Engineer: The binder covers a surface of N-alpha-acetyltransferase 40 from Nosema bombycis that runs from an exposed, aromatic helix and loop into a groove lined by strands. It is a 76-residue minibinder.

Target sequence: MIQIIKPNLNIKKWAIDLVVNNMKIYNKTPFLRYAKSKSINNPENIFLINYVDSSEFSYNAFATVRIINNILYIYEIHVESTARNKGIGSDLIKCIKNHYTNVNQIVLYVHKKNTRGIEFYKRNEFIINNEAKCDHKYHEMVFTMN

Starting binder: GMLTPRQAAEKSGLTLEQFVAALYRMIDRLAEEDGDPEEAARLRAILEGMDEEERRELKYEVSYLILQVLASQGAN

Predicted starting complex, target first:
């Protein structure tokens, strides 16, 4: 069950661990954990969590988003490896779409080597924006709201 | 749009000296408050071994990682 929360320290630590473990293949800097700790602790984040059940003791996925000038940016979206392929990431996307109906677009950046991530976003109706000015290692992907 | 690493470093508002100082403060906290002196020693040795250009490249990379989404795991 997905909720928008103010994360406590335990949730933030778990989220940082999950991000660091997922990002190691794309970035080898010894300061990756420092960078992601700063990103996840940013007070501008809107934080979404997927609880395993109604008890809210266990969680297995999260997303962070920020809204800037009527554009919603997905900064992080991660599912624990044991919980993948169960529709949880798509449920996070649907929750974002259904809750933030007044934004013009949802925008994200995905590493070109992350083919599974790119296909996941395409299934959720994101389209690669070939006109985007961004780092050549990444795709900008956009979902346009009605 | 997405920031380049140089743009991200500029948006941080830190000089190179300020950025390096922030890393040393984090390393000290890791050793003293977070209870991981072995990792702190490792990171300190890495940072101390960097010349100015390596530190500038590190600032670009770290600032970029702070400000940008780099990956997600698929859910289906």
């Amino acid at each position: 069950m997905i909720q928008i929360i103010k994360p406590n320290l335990n949730i933030k630590k778990w989220a940082i661990d999950l991000v660091v473990n997922n990002m190691k293949i794309y970035n080898k800097t010894p300061f990756l954990r420092y960078a992601k700790s700063k990103s996840i602790n940013n007070p501008e984040n809107i934080f979404l969590i997927n609880y395993v059940d109604s008890s809210e003791f266990s969680y297995n996925a999260f997303a962070t988003v920020r809204i800037i000038n009527n554009i919603l940016y997905i900064y992080e979206i991660h599912v624990e490896s044991t919980a993948r392929n169960k529709g949880i990431g798509s449920d996070l996307i649907k929750c974002i779409k259904n809750h933030y109906t007044n934004v013009n677009q949802i925008v994200l950046y995905v590493h070109k080597k992350n083919t599974r991530g790119i296909e996941f976003y395409k299934r959720n109706e994101f389209i690669i924006n070939n006109e985007a000015k961004c780092d050549h290692k990444y795709h900008e992907m956009v979902f346009t709201m009605n | 749009g997405m920031l380049t690493p140089r743009q991200a470093a500029e948006k941080s508002g830190l000089t190179l000296e300020q950025f390096v100082a922030a890393l040393y403060r984090m390393i000290d906290r890791l050793a003293e408050e977070d209870g991981d002196p072995e990792e702190a020693a490792r990171l300190r040795a890495i940072l101390e071994g960097m010349d100015e250009e390596e530190r500038r490249e590190l600032k670009y990379e770290v600032s970029y990682l702070i400000l940008q989404v780099l990956a997600s795991q698929g859910a289906n």

How does it sit?

Analyst: All structures and binding effects here are computed, and none is measured. The binder's helices cover target P30, F31, Y34 and A35, while its tail follows the groove past target Y75. Its M2 lies against target Y109. Each step's swaps are made in the binder and judged against the running best.

Engineer: The first step is I27F with E61L. I27 grazes target F31, while E61 hydrogen-bonds to target N27 and rests on T29. What happens?

Analyst: The variant is predicted to bind more weakly. F27 reaches target F31, but binder M26 loses it. L61 keeps target T29 yet cannot hydrogen-bond to N27, which may be part of the cost.

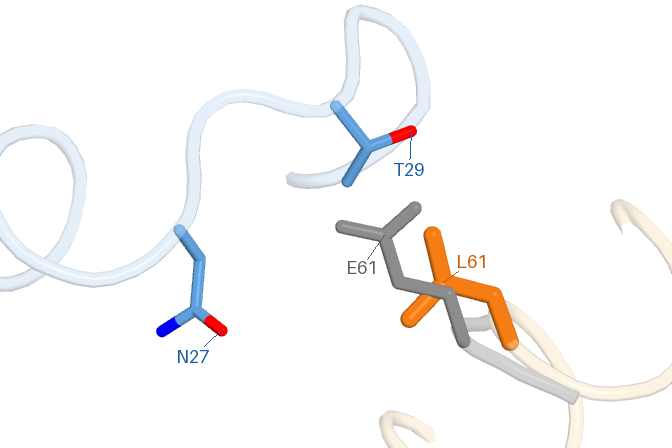
E61L beside target N27 and T29, with the old side chain gray, the new one orange and target residues blue. These views use one predicted model apiece and draw its polar contacts as dashes; the text goes by what most predictions agree on, which may be fewer bonds.

Engineer: What about M2Q and Y64E? M2 touches target Y109, C134 and Y138, and Y64 lies against target D135 and Y138.

Analyst: Predicted binding is far weaker, with no reliable placement of the binder. Both swaps put polar groups against aromatic surface, and E64 might also repel target D135.

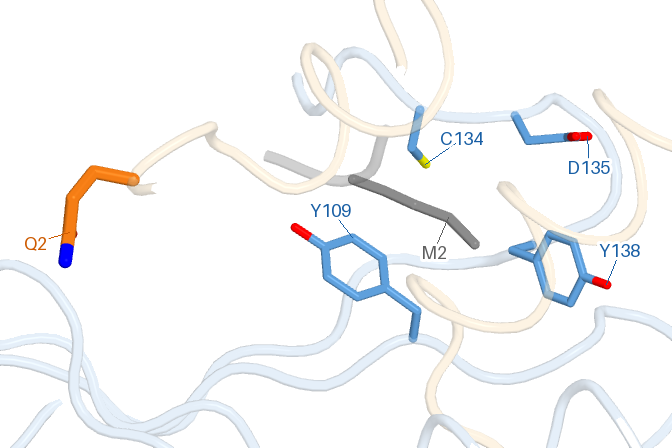
M2Q with target Y109, C134, D135 and Y138.

Engineer: I27T and E61P return to the residues near target F31, N27 and T29. How do they fare?

Analyst: This pair is expected to bind much more weakly, and its position is uncertain. Proline removes the hydrogen-bonding side chain and could distort the fourth helix, though threonine may contribute too.

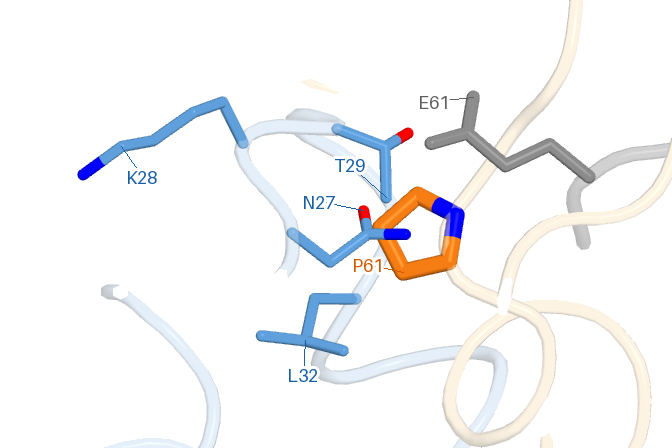
E61P near target N27, T29 and L32.

Engineer: Next come I66N and V69M. I66 sits against target A35 and K38, and V69 against target I74 and Y75.

Analyst: The model has them binding more weakly. M69 extends to target Y73, L108 and Y109. N66 hydrogen-bonds to the target's S39 backbone but gives up A35 and K38, and that lost packing may outweigh methionine's reach.

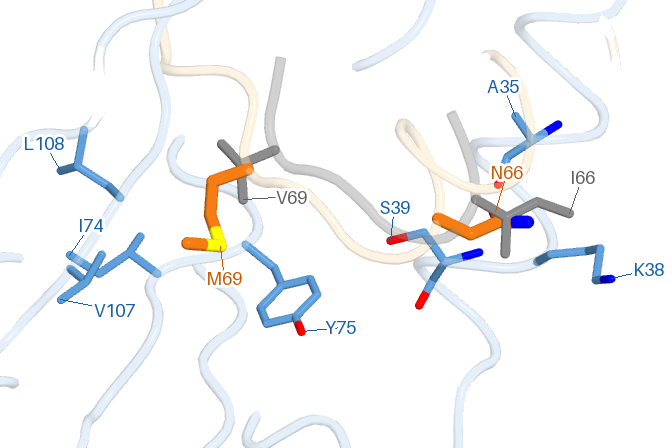
V69M and I66N among target A35, K38, S39, I74 and Y75.

Engineer: And E61A with Q68D? E61 has its bond to target N27, and Q68 has a backbone hydrogen bond to target K36.

Analyst: Much weaker binding is predicted, without a dependable pose. Every replacement of E61 so far removes its carboxylate, which suggests it helps, but each comes with another swap.

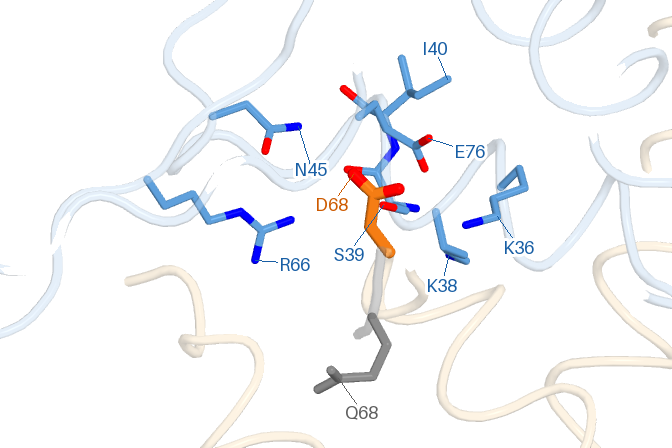
Q68D near target K36, K38, R66 and E76.

Engineer: Take L67E and A71L. L67 only brushes target Y75, and A71 is loosely near target M23, I77, H78 and N114.

Analyst: Predicted binding is essentially unchanged, so the starting design remains the running best. E67 forms a salt bridge with target R66, while L71 approaches more residues without settling against any. The bridge may only repay the cost of shedding water.

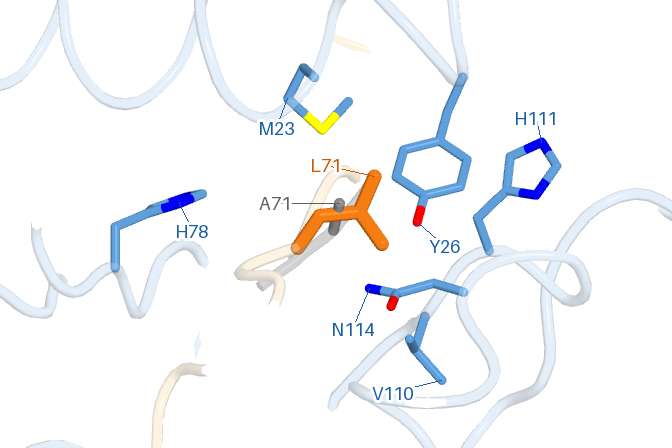
A71L with target M23, Y26, H78 and N114.

Engineer: What of M2A, V69I and A71E? They alter the residues at target Y109 and Y138, at I74 and Y75, and near H78.

Analyst: Together they are predicted to bind more weakly. I69 adds target L108 and Y109, but A2 leaves methionine's site, E71 finds no firm partner, and binder L70 loses target Y138. Losing the methionine's packing is a plausible cause.

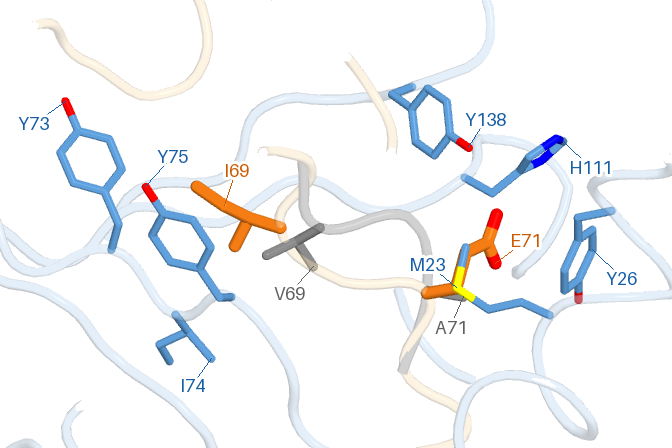
A71E and V69I with target M23, I74, Y75 and H111.

Engineer: Now L47K and Y64W. L47 is at the edge of target F31, and Y64 contacts target D135 and Y138.

Analyst: The prediction is far weaker binding, with no trustworthy arrangement. Lysine brings charge beside a nonpolar patch, and tryptophan may be too bulky; either could be responsible.

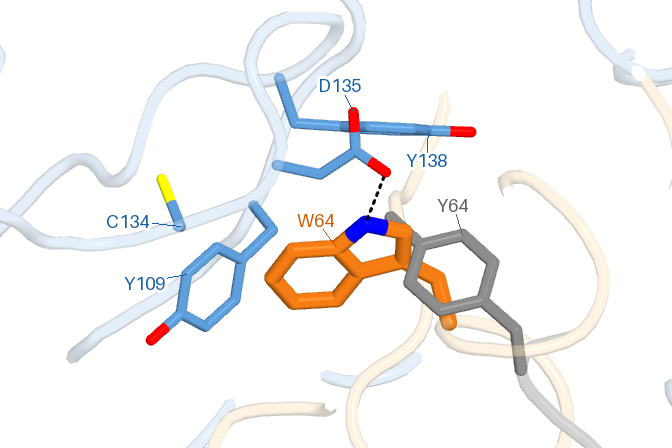
Y64W beside target Y109, C134, D135 and Y138.

Engineer: How about L47S, I66T and N76L? L47 skims target F31, I66 covers target A35 and K38, and N76 hydrogen-bonds to the target's G87 backbone.

Analyst: Binding comes out much weaker in the model, and the pose is unresolved. Serine and threonine shrink hydrophobic side chains, probably loosening the helices' fit, while leucine cannot make asparagine's side-chain bond.

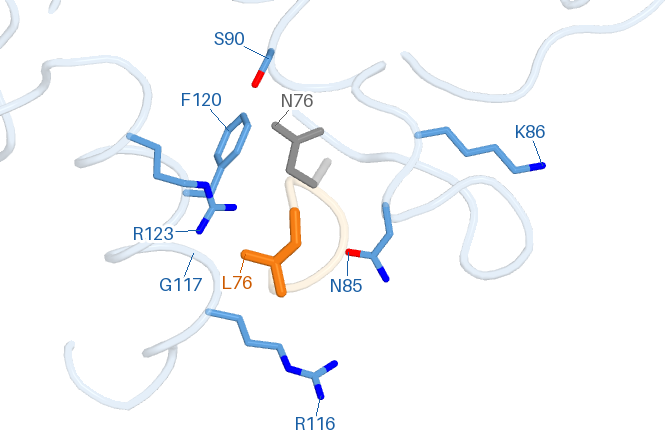
N76L near target N85, R116 and F120.

Engineer: Then Y64M and Q73N. Y64 meets target D135 and Y138, while Q73 lightly touches target I77, H78, V79 and R84.

Analyst: These are predicted to bind more weakly. N73 gains hydrogen bonds to target Y26 and R84, but M64 keeps only Y138. A flexible chain may fill that site less well than a ring.

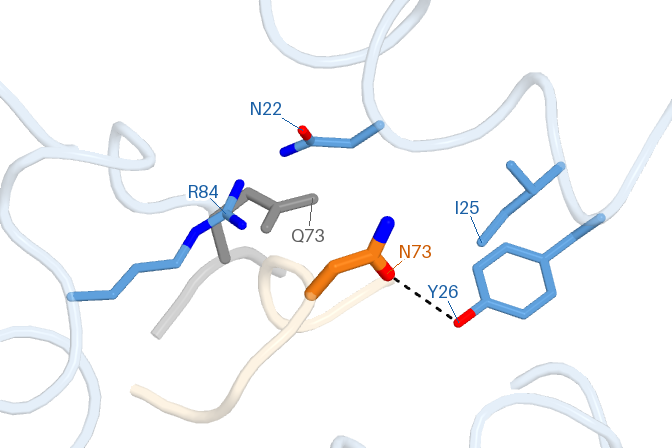
Q73N with target N22, I25, Y26 and R84.

Engineer: What do L65F and L70H do? L65 nestles among target N27, L32 and A35, and L70 touches target M23 and Y138.

Analyst: They weaken predicted binding. F65 moves to target Y138, H70 makes only glancing contacts, and binder E61 loses target N27 and T29. The rings seem to disturb how the fourth helix sits.

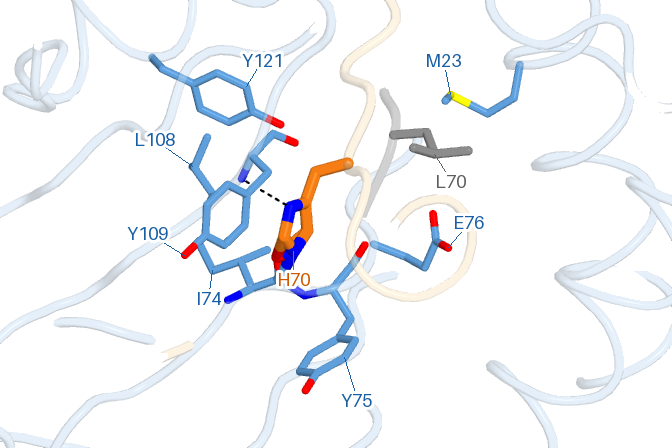
L70H among target M23, Y75, E76 and Y109.

Engineer: Consider L43R with V69I. L43 covers target P30 and F31, and V69 meets target I74 and Y75.

Analyst: That design is expected to bind far more weakly, with no convincing pose. I69 appeared earlier in a design that kept a defined pose, so suspicion falls on arginine's charge against the nonpolar patch.

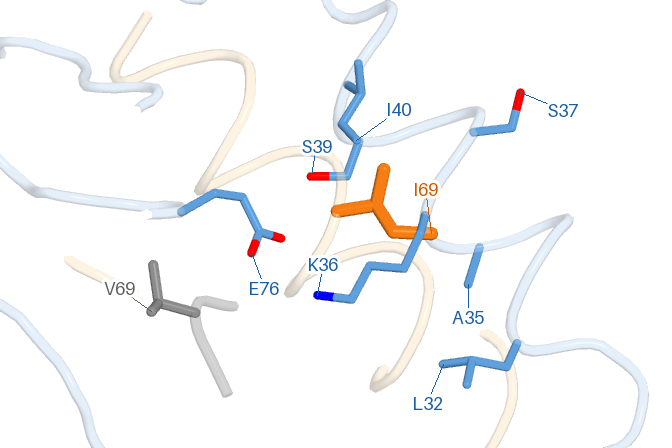
V69I near target L32, A35, K36 and E76.

Engineer: And L58F, A75L and N76D? L58 touches target F31, A75 sits by target G89 and F120, and N76 bonds to target G87.

Analyst: A large drop in binding is predicted, and the binder's placement is unclear. The larger side chains may crowd their sites, and aspartate cannot donate a hydrogen bond as asparagine does.

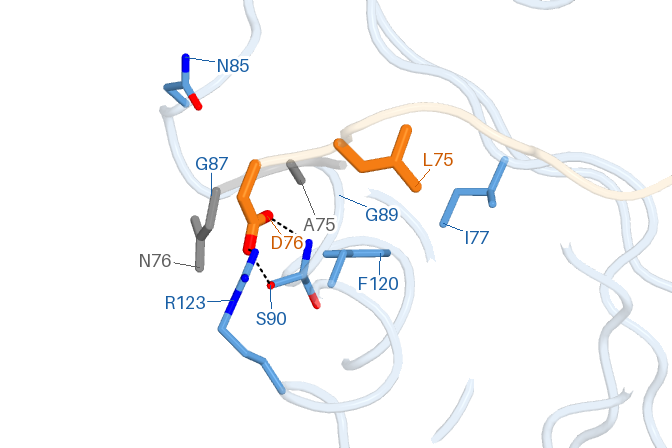
A75L and N76D with target I77, G87, G89 and F120.

Engineer: Next are V69P and A71G. V69 rests on target I74 and Y75, and A71 hovers near target M23, I77 and H78.

Analyst: This variant is predicted to bind more tightly and becomes the running best. Contacts don't explain it: both new residues touch the target only lightly, and binder L70 loses target M23. Perhaps proline restrains the tail while glycine lets it bend into the groove.

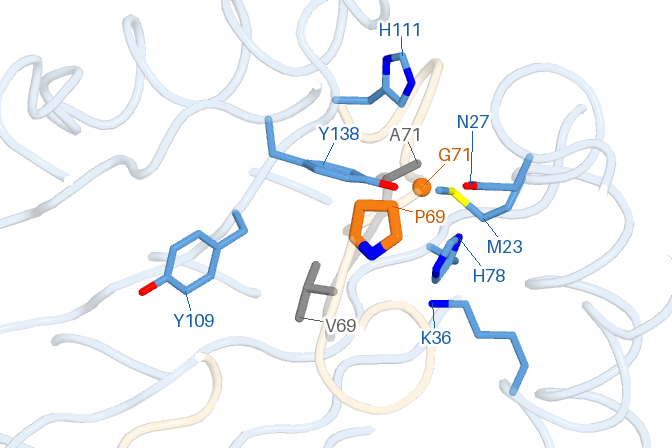
V69P and A71G with target M23, H78, Y109 and Y138.

Engineer: On that design come Q7E, Y64F and S72A. Q7 has no lasting contact, Y64 lies against target D135 and Y138, and S72 against target I77.

Analyst: Tighter binding is predicted, and all three carry forward. E7 forms a salt bridge with target K133, to which binder M2 gains a backbone bond. F64 retains target D135, and A72 tucks against target L108 and Y121, bonding to the latter through its backbone. Charge pairing and a small nonpolar residue in the groove may both help.

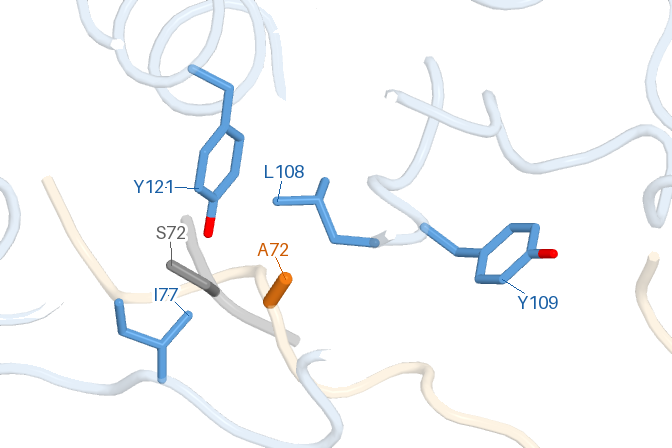
S72A with target I77, L108, Y109 and Y121.

Engineer: What about V62A and Q68S? V62 leans on target Y34, and Q68 now just grazes target Y75.

Analyst: Modelled binding is weaker. A62 loses target Y34, S68 adds nothing firm, and binder M2 and E7 lose their bonds to target K133. Alanine is probably too short to fill valine's space.

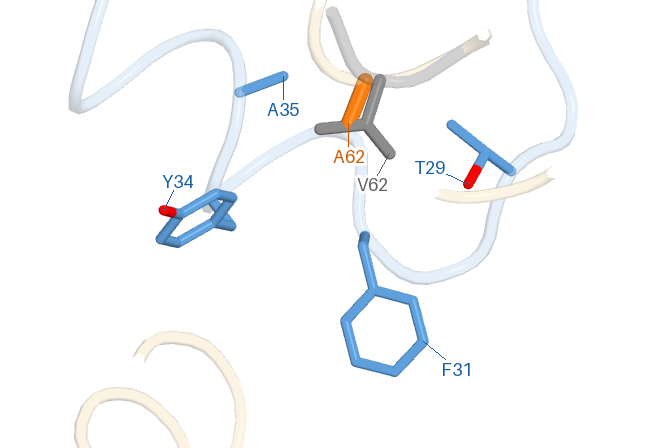
V62A near target T29, F31, Y34 and A35.

Engineer: Now R6K and M26W. R6 has no consistent partner, while M26 lies on target F31 and Y34.

Analyst: The pair is predicted to bind more tightly, making a new running best. W26 spreads over target R33 and Y34, and binder I27 now meets target F31. K6 still has no steady contact, so the broad indole ring is the likelier contributor, though it isn't tested alone.

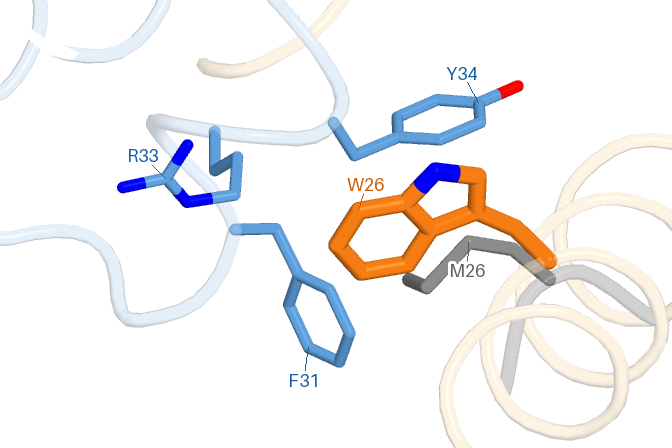
M26W with target F31, R33 and Y34.

Engineer: How do L70G and A72G fare? L70 touches target Y138, and A72 fits against target L108 and Y121.

Analyst: They are predicted to bind far more weakly. G70 gains a backbone bond to target Y75 and G72 keeps one to target Y121, but both lose their side-chain packing. The resulting run of glycines probably also makes the tail costly to order.

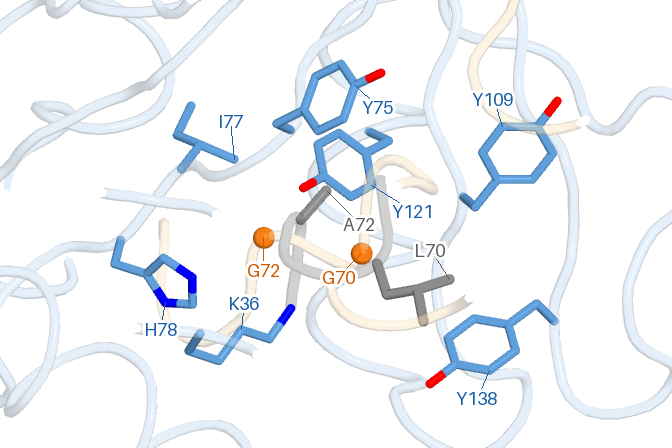
A72G and L70G with target Y75, Y109, Y121 and Y138.

Engineer: And G71P with G74A? G71 makes backbone hydrogen bonds to target Y75, I77 and H78, and G74 to target I77 and V79.

Analyst: Weaker binding is the prediction. P71 contacts target I74, Y75, E76 and L108, and A74 meets target R116, but those backbone bonds vanish and binder A72 loses target L108 and Y121. Proline has no amide hydrogen to donate, and both side chains may push the tail off the strand.

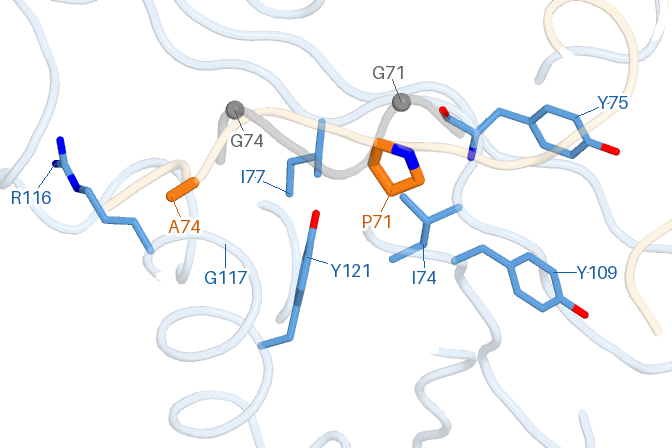
G71P and G74A with target I74, Y75, I77 and R116.

Engineer: Which design is best overall?

Analyst: The one carrying R6K, Q7E, M26W, Y64F, V69P, A71G and S72A. It is predicted to bind far more tightly than the start, with a confidently modelled interface.

Final binder: GMLTPKEAAEKSGLTLEQFVAALYRWIDRLAEEDGDPEEAARLRAILEGMDEEERRELKYEVSFLILQPLGAQGAN

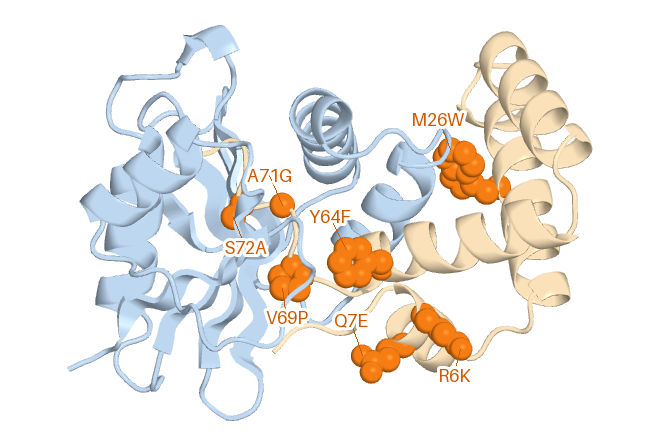
The whole final complex, with the target pale blue, the binder pale orange and side chains that differ from the start as orange spheres.

Engineer: So what does this target want from a binder?

Analyst: The predictions favor hydrophobic cover over target P30, F31, Y34 and A35, supplied by binder L23, I27, L43, I46, L58, V62, L65 and I66, with a broad ring at 26 reaching target R33. Beside the groove, they favor binder M2 against target Y109 and C134, an acid at 7 facing target K133, and a modest aromatic ring at 64.

Within the groove, they favor a tail whose backbone can pair with the target's strand: proline at 69, glycines at 71 and 74, leucine at 70 against target Y138, and alanine at 72 against target L108 and Y121. Binder Q73 hydrogen-bonds around target Y109, H111 and N114, and A75 and N76 meet target F120.

Designs are predicted to fare worse with charge next to target F31, smaller residues at binder 62 or 66, replacements for M2 or E61, or a tail stripped of its packing or backbone bonds. Since the swaps all come in groups, these preferences are inferences, and extra contacts alone are a poor guide.